The target is large ribosomal subunit protein uL23: MENRDIIKRPVITERSSEQMAQDKYTFDVDTRANKTQIKIAIEDIFNVKVDKVNVMNYKAKKKRVGRYNGYTNKRRKAIVTLKEGSIDFFN

The starting nanobody, numbered sequentially like the target, is: ELQLVESGGGLVQAGGSLTVSCAASGRTISDYILGWSRQAPGKERELVAVINEEGYTYYADTVKGRFTISRDNAKNTLYLQMNSLKPEDTAMYYCAAMGPDEPFFNYWGQGTQVTVSG

Predicted structure:
């Protein structure tokens, strides 16, 4: 699994935006990725040094599509704390 | 394929207001994170504002309180309302979009020039 397949998209919300002042960045990640894979991927993609990675798993949620009930896919998020550098999504 | 085209740039006096727009085509923008960046001559491109797919907004400190990003998914259009403009806001303003499985803003417009005199 390549690094770009591990890191899907940054999570940009009120909470995650507040955490960026503390060098913490939240990402949607592959549900199979472990902390070491996430660290290596972030350091490679963004050219930074990672201090720690905290991961969170989110269960499938009930979802209504028209008259059919179903479930969302599982999600995995990672909060990545940097020790060197910063992440710039525009570059 | 998603394409982005900015418009609405121009010359404005300091303290004035201006709205720039970004029309998207080829794809609907509802699942995209959208943003504005700017680049002044001789400077690095910098983030101005971001709006996520649910409408939460984030602003660079240099524009907070003066600029407002918004999206109209029905019109497939992104906006930036700029108030209390300063000469240091002079730059080429770029619209950008990030898809649901992409860790970068991979879609960019050509830019629209904003020049603040005074």
């Amino acid at each position: 699994m390549e690094n770009r397949d591990i890191i899907k998209r940054p999570v940009i919300t009120e909470r995650s935006s507040e955490q960026m002042a503390q060098d913490k960045y939240t990402f949607d990640v592959d549900t199979r990725a472990n902390k070491t894979q996430i660290k290596i991927a972030i350091e490679d993609i963004f050219n930074v040094k990672v201090d720690k990675v905290n991961v969170m798993n989110y269960k499938a949620k009930k979802k209504r599509v028209g008259r059919y009930n179903g479930y969302t896919n599982k999600r995995r998020k990672a909060i990545v704390t940097l020790k060197e550098g910063s992440i710039d999504f525009f570059n | 394929e998603l394409q982005l085209v900015e418009s609405g740039g121009g010359l404005v006096q300091a303290g004035g207001s201006l709205t720039v727009s970004c029309a998207a085509s080829g794809r609907t923008i509802s699942d995209y994170i959208l943003g504005w960046s700017r680049q002044a001559p001789g400077k690095e491109r910098e983030l101005v504002a971001v709006i996520n797919e649910e409408g939460y907004t984030y602003y660079a400190d240099t524009v907070k309180g003066r600029f407002t990003i918004s999206r109209d998914n029905a019109k497939n259009t992104l906006y930036l309302q700029m108030n209390s403009l300063k000469p240091e806001d002079t730059a080429m303003y770029y619209c950008a979009a990030m898809g649901p499985d992409e860790p970068f803003f991979n879609y960019w417009g050509q830019g629209t020039q904003v020049t603040v005199s005074g």

All structures and effects on binding described here are computed, and none has been measured.

The first design carries Tyr58Val in CDR2, where the tyrosine rests against target Ser17. Computed binding is about the same, so the starting nanobody remains the working design. Valine still reaches Ser17, which suggests that this contact does not need an aromatic ring.

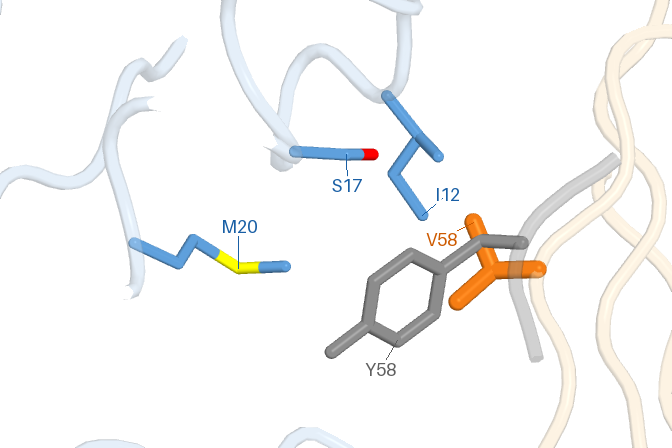
Tyr58Val, with the old side chain gray, the new one orange, and target Ile12, Ser17 and Met20 blue. Only one of the repeated predictions is pictured each time, with dashes for its possible hydrogen bonds; the text counts only contacts that most of the models share.

Pro103Leu changes a CDR3 proline that only grazes target residues Ile7 to Pro10, Phe46 and Phe89. Predicted affinity is higher, and the mutation is kept. Leucine packs against target Ile7, Arg9, Pro10, Ile45 and Phe46, probably covering a largely hydrophobic patch that the compact proline leaves open.

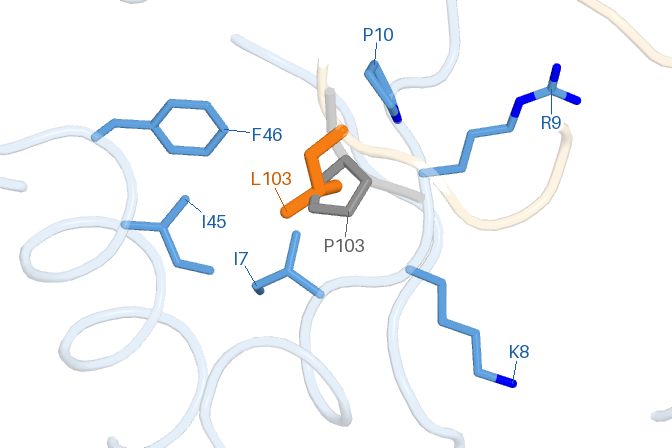
Pro103Leu among target Ile7, Arg9, Pro10, Ile45 and Phe46.

The next design pairs Ile33Leu with Phe105Gly. Ile33 in CDR1 touches target Arg9 and Ile12, while Phe105 in CDR3 lies against target Phe89 and Phe90 and shares a backbone hydrogen bond with Phe89. The design ranks about level and is set aside. Gly105 makes no lasting contact, but Leu33 now also reaches Phe90, and binder Tyr56 hydrogen-bonds to target Ser17, so gains may be offsetting the lost ring.

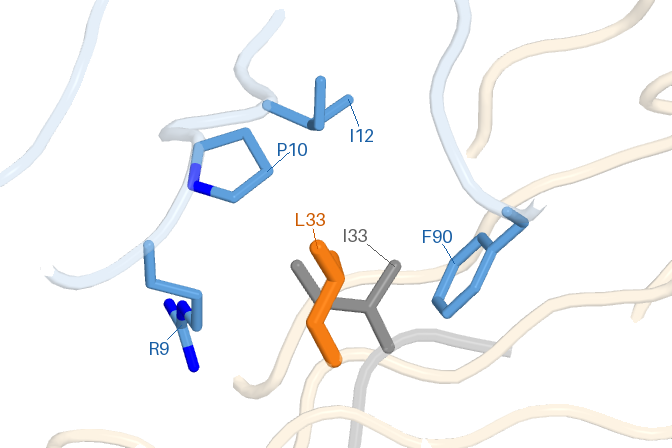
Ile33Leu beside target Arg9, Pro10, Ile12 and Phe90.

Asn52Ser and Leu103Tyr come together. Asn52 in CDR2 hydrogen-bonds to the backbone of target Ile12, and Leu103 occupies the hydrophobic patch. Computed binding goes up, and both enter the working design. Ser52 has no stable partner, whereas Tyr103 packs against target Arg4, Ile7, Ile45 and Phe46 and hydrogen-bonds to the Ile7 backbone. A ring with a polar tip plausibly suits a greasy patch edged by backbone, though this design cannot separate the two mutations.

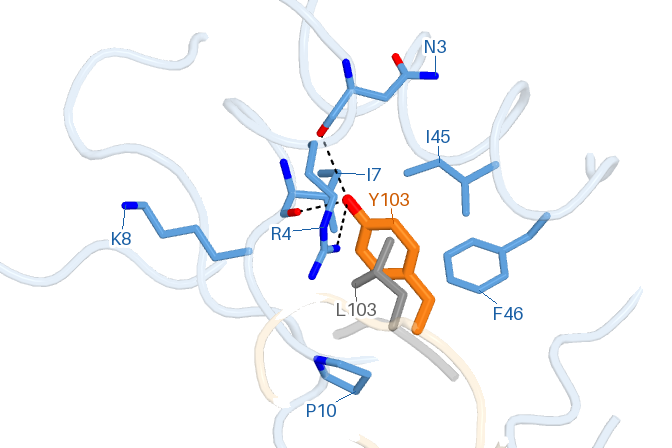
Leu103Tyr with target Arg4, Ile7, Ile45 and Phe46.

Glu102Gln neutralizes a CDR3 residue that just brushes target Pro10. This is expected to hurt, so the glutamate stays. Glutamine only skims target Lys8, Arg9 and Pro10, which explains little. Farther away, a salt bridge from binder Lys64 to target Glu14 is lost.

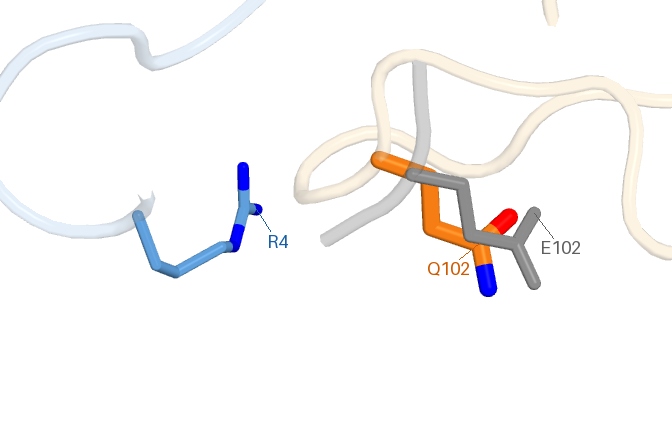
Glu102Gln near target Arg4.

Phe105Tyr adds a hydroxyl to the ring lying against target Ile12, Phe89 and Phe90. Predicted affinity is far lower, and the mutation is dropped. The binder shifts on the target, and Tyr105 holds neither the packing nor the backbone bond to Phe89. This nonpolar site probably accommodates a polar group poorly.

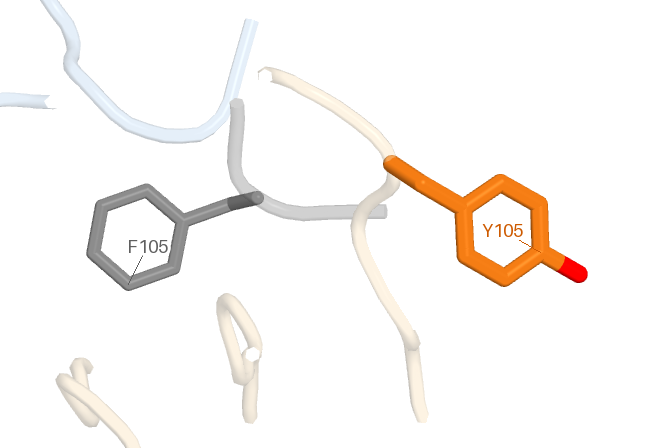
Phe105Tyr, with the old binder laid onto the new pose and no target residue close enough to draw.

In CDR2, Val50Ile enlarges a side chain in contact with target Ile12 and Phe90. The design ranks better and becomes the working design. Ile50 itself makes only glancing contact with target Ile12 and Phe89, but binder Ser52 and Tyr56 settle against Ile12, and binder Ser37 against Phe90. The benefit may therefore be indirect, especially as some polar contacts are lost.

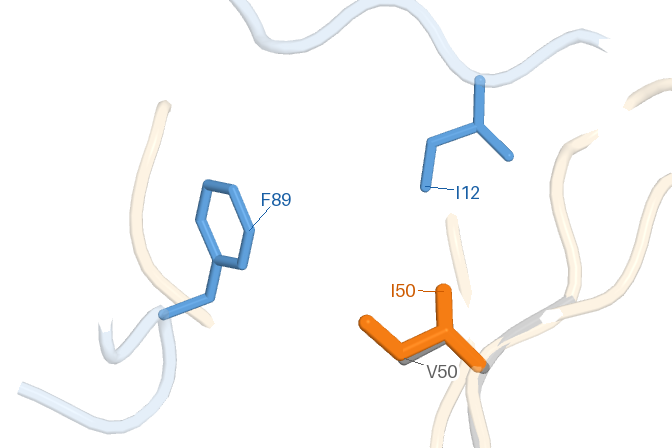
Val50Ile near target Ile12 and Phe89, with the old binder laid onto the new pose.

Tyr103Leu puts leucine back where the ring meets target Arg4, Ile7, Ile45 and Phe46. Computed binding goes down, and tyrosine is retained. Leucine keeps the hydrophobic partners but touches target Arg9 in place of Arg4. Tyrosine thus contributes in its own right, perhaps through its reach toward Arg4.

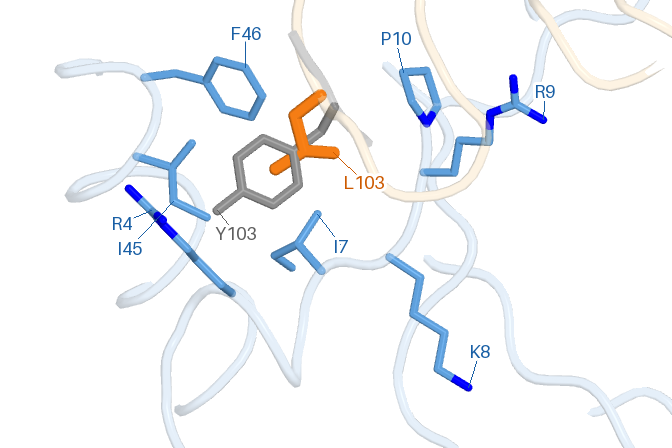
Tyr103Leu among target Arg4, Ile7, Arg9, Ile45 and Phe46.

Tyr58Phe, Glu102Asn, Tyr103Asp and Phe104Ile are tried at once. Tyr58 touches target Ser17 and Met20, Glu102 is peripheral, Tyr103 covers its patch, and Phe104 lies against target Ile45, Phe46, Phe89 and Asn91. The combination ranks far worse and is discarded. Phe58 keeps Met20 and Asn102 meets target Lys8, but Asp103 and Ile104 hardly engage the target. Stripping both rings from the hydrophobic surface is a likely cause, though no mutation is isolated.

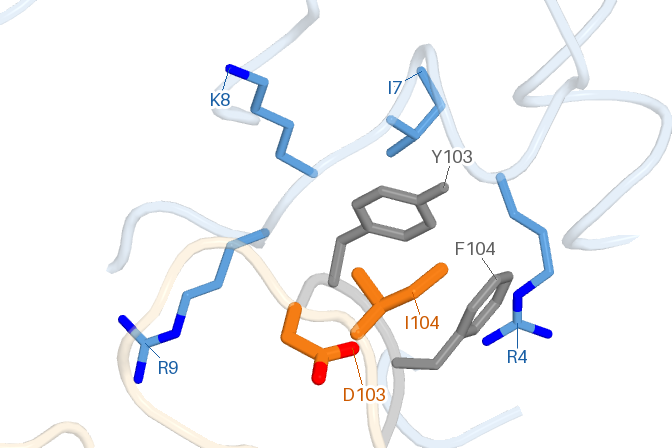
Phe104Ile and Tyr103Asp near target Arg4, Ile7, Lys8 and Arg9, with the old binder laid onto the new pose.

Tyr103Pro with Asn106Gly replaces the ring on the patch and a CDR3 asparagine that has no regular target partner. Computed binding falls steeply, and neither is kept. Pro103 only brushes target Ile7 and Lys8, and Gly106 remains unengaged. Binder Met98 and Gly99 also lose their backbone hydrogen bonds to target Arg9, suggesting a less well seated loop.

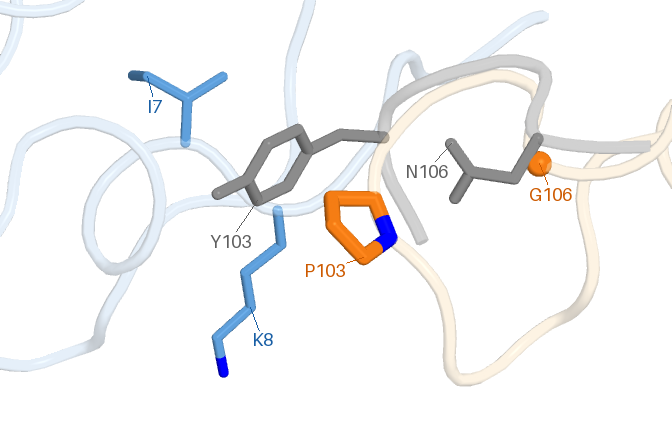
Tyr103Pro and Asn106Gly near target Ile7 and Lys8, with the old binder laid onto the new pose.

Tyr103Pro alone removes the same ring from target Arg4, Ile7, Ile45 and Phe46. Predicted affinity is again far lower, so the working design stands. Proline makes only faint contact with the patch, and binder Gly99 loses its bond to target Arg9. A large drop evidently needs no change at binder position 106.

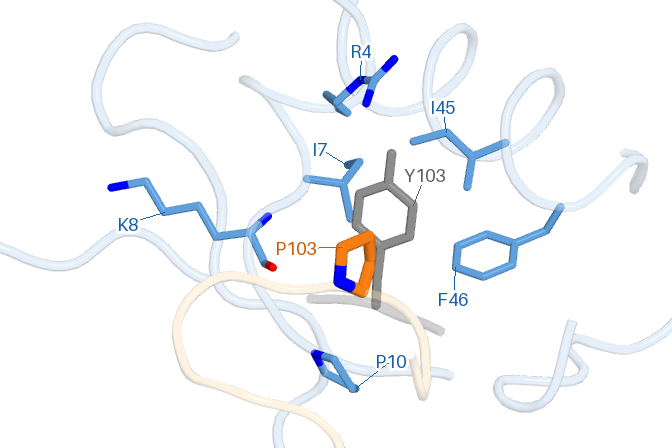
Tyr103Pro with target Arg4, Ile7, Ile45 and Phe46.

Another design combines Ser52Ala, Tyr58Glu, Gly99Glu and Tyr103Pro. On the target, Ser52 touches Ile12, Tyr58 touches Ser17 and Met20, Gly99 bonds to Arg9, and Tyr103 covers the patch. It ranks far worse and is not kept. The binder cannot be placed reliably, leaving no new contacts to interpret, although the proline was already costly alone.

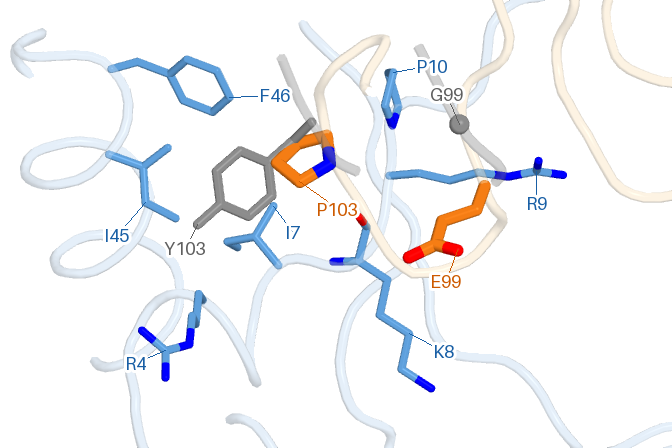
Tyr103Pro and Gly99Glu with target Arg4, Ile7, Arg9 and Phe46.

Ile50Val, Glu54Gly, Tyr56Arg and Tyr58Leu all fall in CDR2. Ile50 grazes target Ile12 and Phe89, Glu54 has no settled contact, Tyr56 lies along target Ile12, Thr13 and Glu14, and Tyr58 meets target Ser17 and Met20. Together they are expected to help, and all four are carried forward. Val50 regains target Ile12 and Phe90, Gly54 stays free, and Leu58 packs against Thr13, Glu14 and Ser17. Binder Lys64 recovers its salt bridge to Glu14, and Tyr103 hydrogen-bonds to target Arg4 and the Ile7 backbone. These gains may outweigh placing Arg56 near the like charge of target Lys77, but the credit belongs to the set.

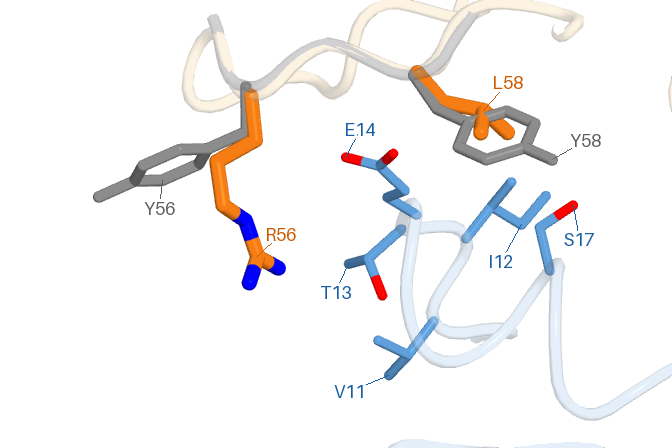
Tyr58Leu and Tyr56Arg near target Ile12, Thr13, Glu14 and Ser17, with the old binder laid onto the new pose.

Tyr103Val shortens the residue that now both covers the patch and hydrogen-bonds to target Arg4 and Ile7. Computed binding goes down, and the mutation is left behind. Valine still touches target Ile7 and Phe46, but probably lacks the reach and the hydroxyl needed for the rest.

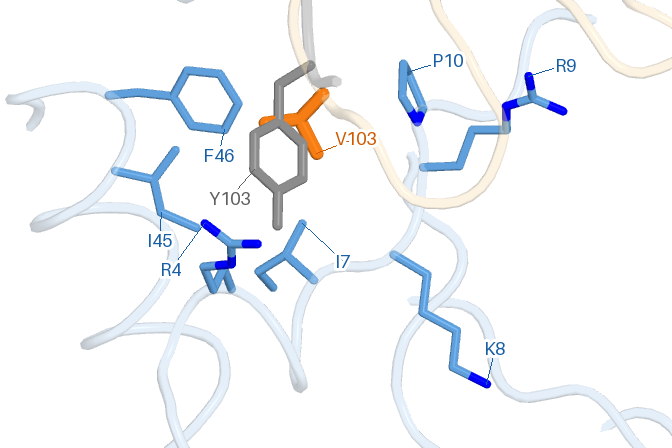
Tyr103Val among target Arg4, Ile7, Ile45 and Phe46.

Gly99Gln and Tyr103Leu alter the glycine bonded to target Arg9 and the tyrosine on the patch. The pair is expected to hurt greatly and is not adopted. Gln99 only skims Arg9, while Leu103 packs into the patch without tyrosine's hydrogen bonds. Either loss could contribute.

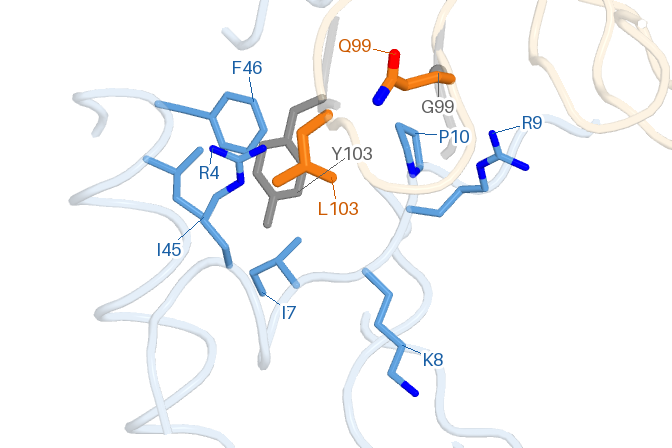
Tyr103Leu and Gly99Gln with target Arg4, Ile7, Arg9, Pro10 and Phe46.

Tyr32Phe, Leu58Ala, Glu102Gly and Phe105Glu span all three loops. Tyr32 and Glu102 lightly touch the target, Leu58 lies on its Thr13, Glu14 and Ser17, and Phe105 on its Ile12, Phe89 and Phe90. Predicted affinity is lower, and the working design is unchanged. The binder shifts, Ala58 keeps only Ser17, Gly102 stays marginal, and Phe32 and Glu105 have no stable contact. A charge facing the target's phenylalanines is a plausible cause, though not an isolated one.

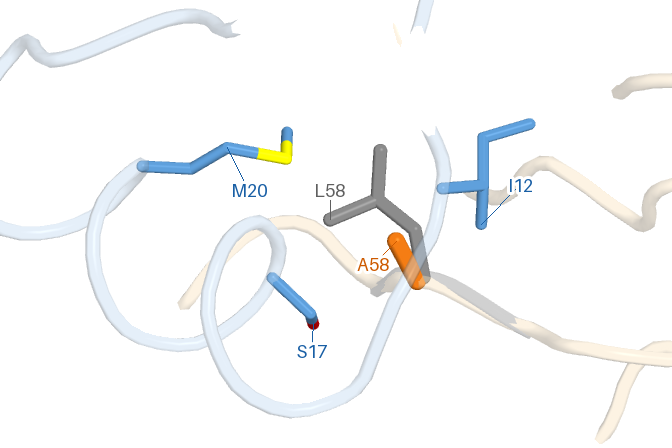
Leu58Ala near target Ile12, Ser17 and Met20, with the old binder laid onto the new pose.

Tyr103Leu is then tried alone in this background, where the tyrosine packs into the patch and bonds to target Arg4 and Ile7. Computed binding drops sharply, so tyrosine stays. Leucine touches target Ile7, Arg9, Ile45 and Phe46 without those bonds, and binder Leu58 loses target Thr13 and Glu14. The missing bonds may be why this swap costs more than before, but the contacts do not explain why leucine fares worse than valine.

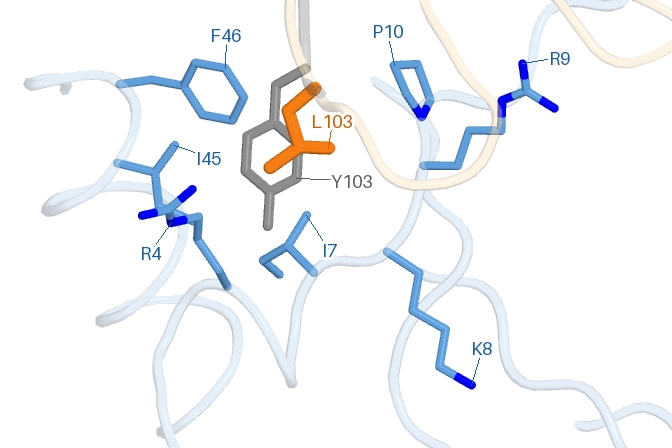
Tyr103Leu beside target Arg4, Ile7, Arg9, Ile45 and Phe46.

The best design overall carries Asn52Ser, Glu54Gly, Tyr56Arg, Tyr58Leu and Pro103Tyr. It ranks far better than the start, and its interface is predicted with confidence. Its sequence is: ELQLVESGGGLVQAGGSLTVSCAASGRTISDYILGWSRQAPGKERELVAVISEGGRTLYADTVKGRFTISRDNAKNTLYLQMNSLKPEDTAMYYCAAMGPDEYFFNYWGQGTQVTVSG

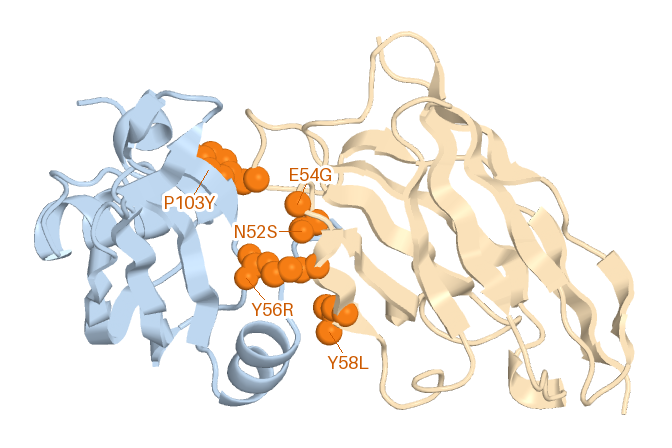
The final complex, with the target pale blue, the binder pale orange, and side chains that differ from the start as orange spheres.

Against this target, the predictions favor an aromatic CDR3. The clearest preference is for tyrosine at binder position 103, covering target Ile7, Ile45 and Phe46 while hydrogen-bonding to Arg4 and the Ile7 backbone. Binder Phe104 and Phe105 extend the packing across target Phe46, Phe89 and Phe90, and hydrophobic binder residues Leu47, Val50 and Trp108 gather around Phe90. Target Arg9 is held by binder Glu53 and the backbones of Asp31, Met98 and Gly99, an arrangement that seems worth preserving. Binder position 58 can take an aliphatic side chain against target Ser17, and Lys64 supplies a charge partner for target Glu14.

The predictions disfavor proline, valine or leucine in place of Tyr103, tyrosine at 105 and glutamine at 102. Acidic residues at binder positions 103 and 105 and larger residues at 99 also look unfavorable, though they appear only alongside other mutations. Glycine at 105 is tolerated in one pairing, so keeping polar side chains out of that site may matter more than keeping the ring.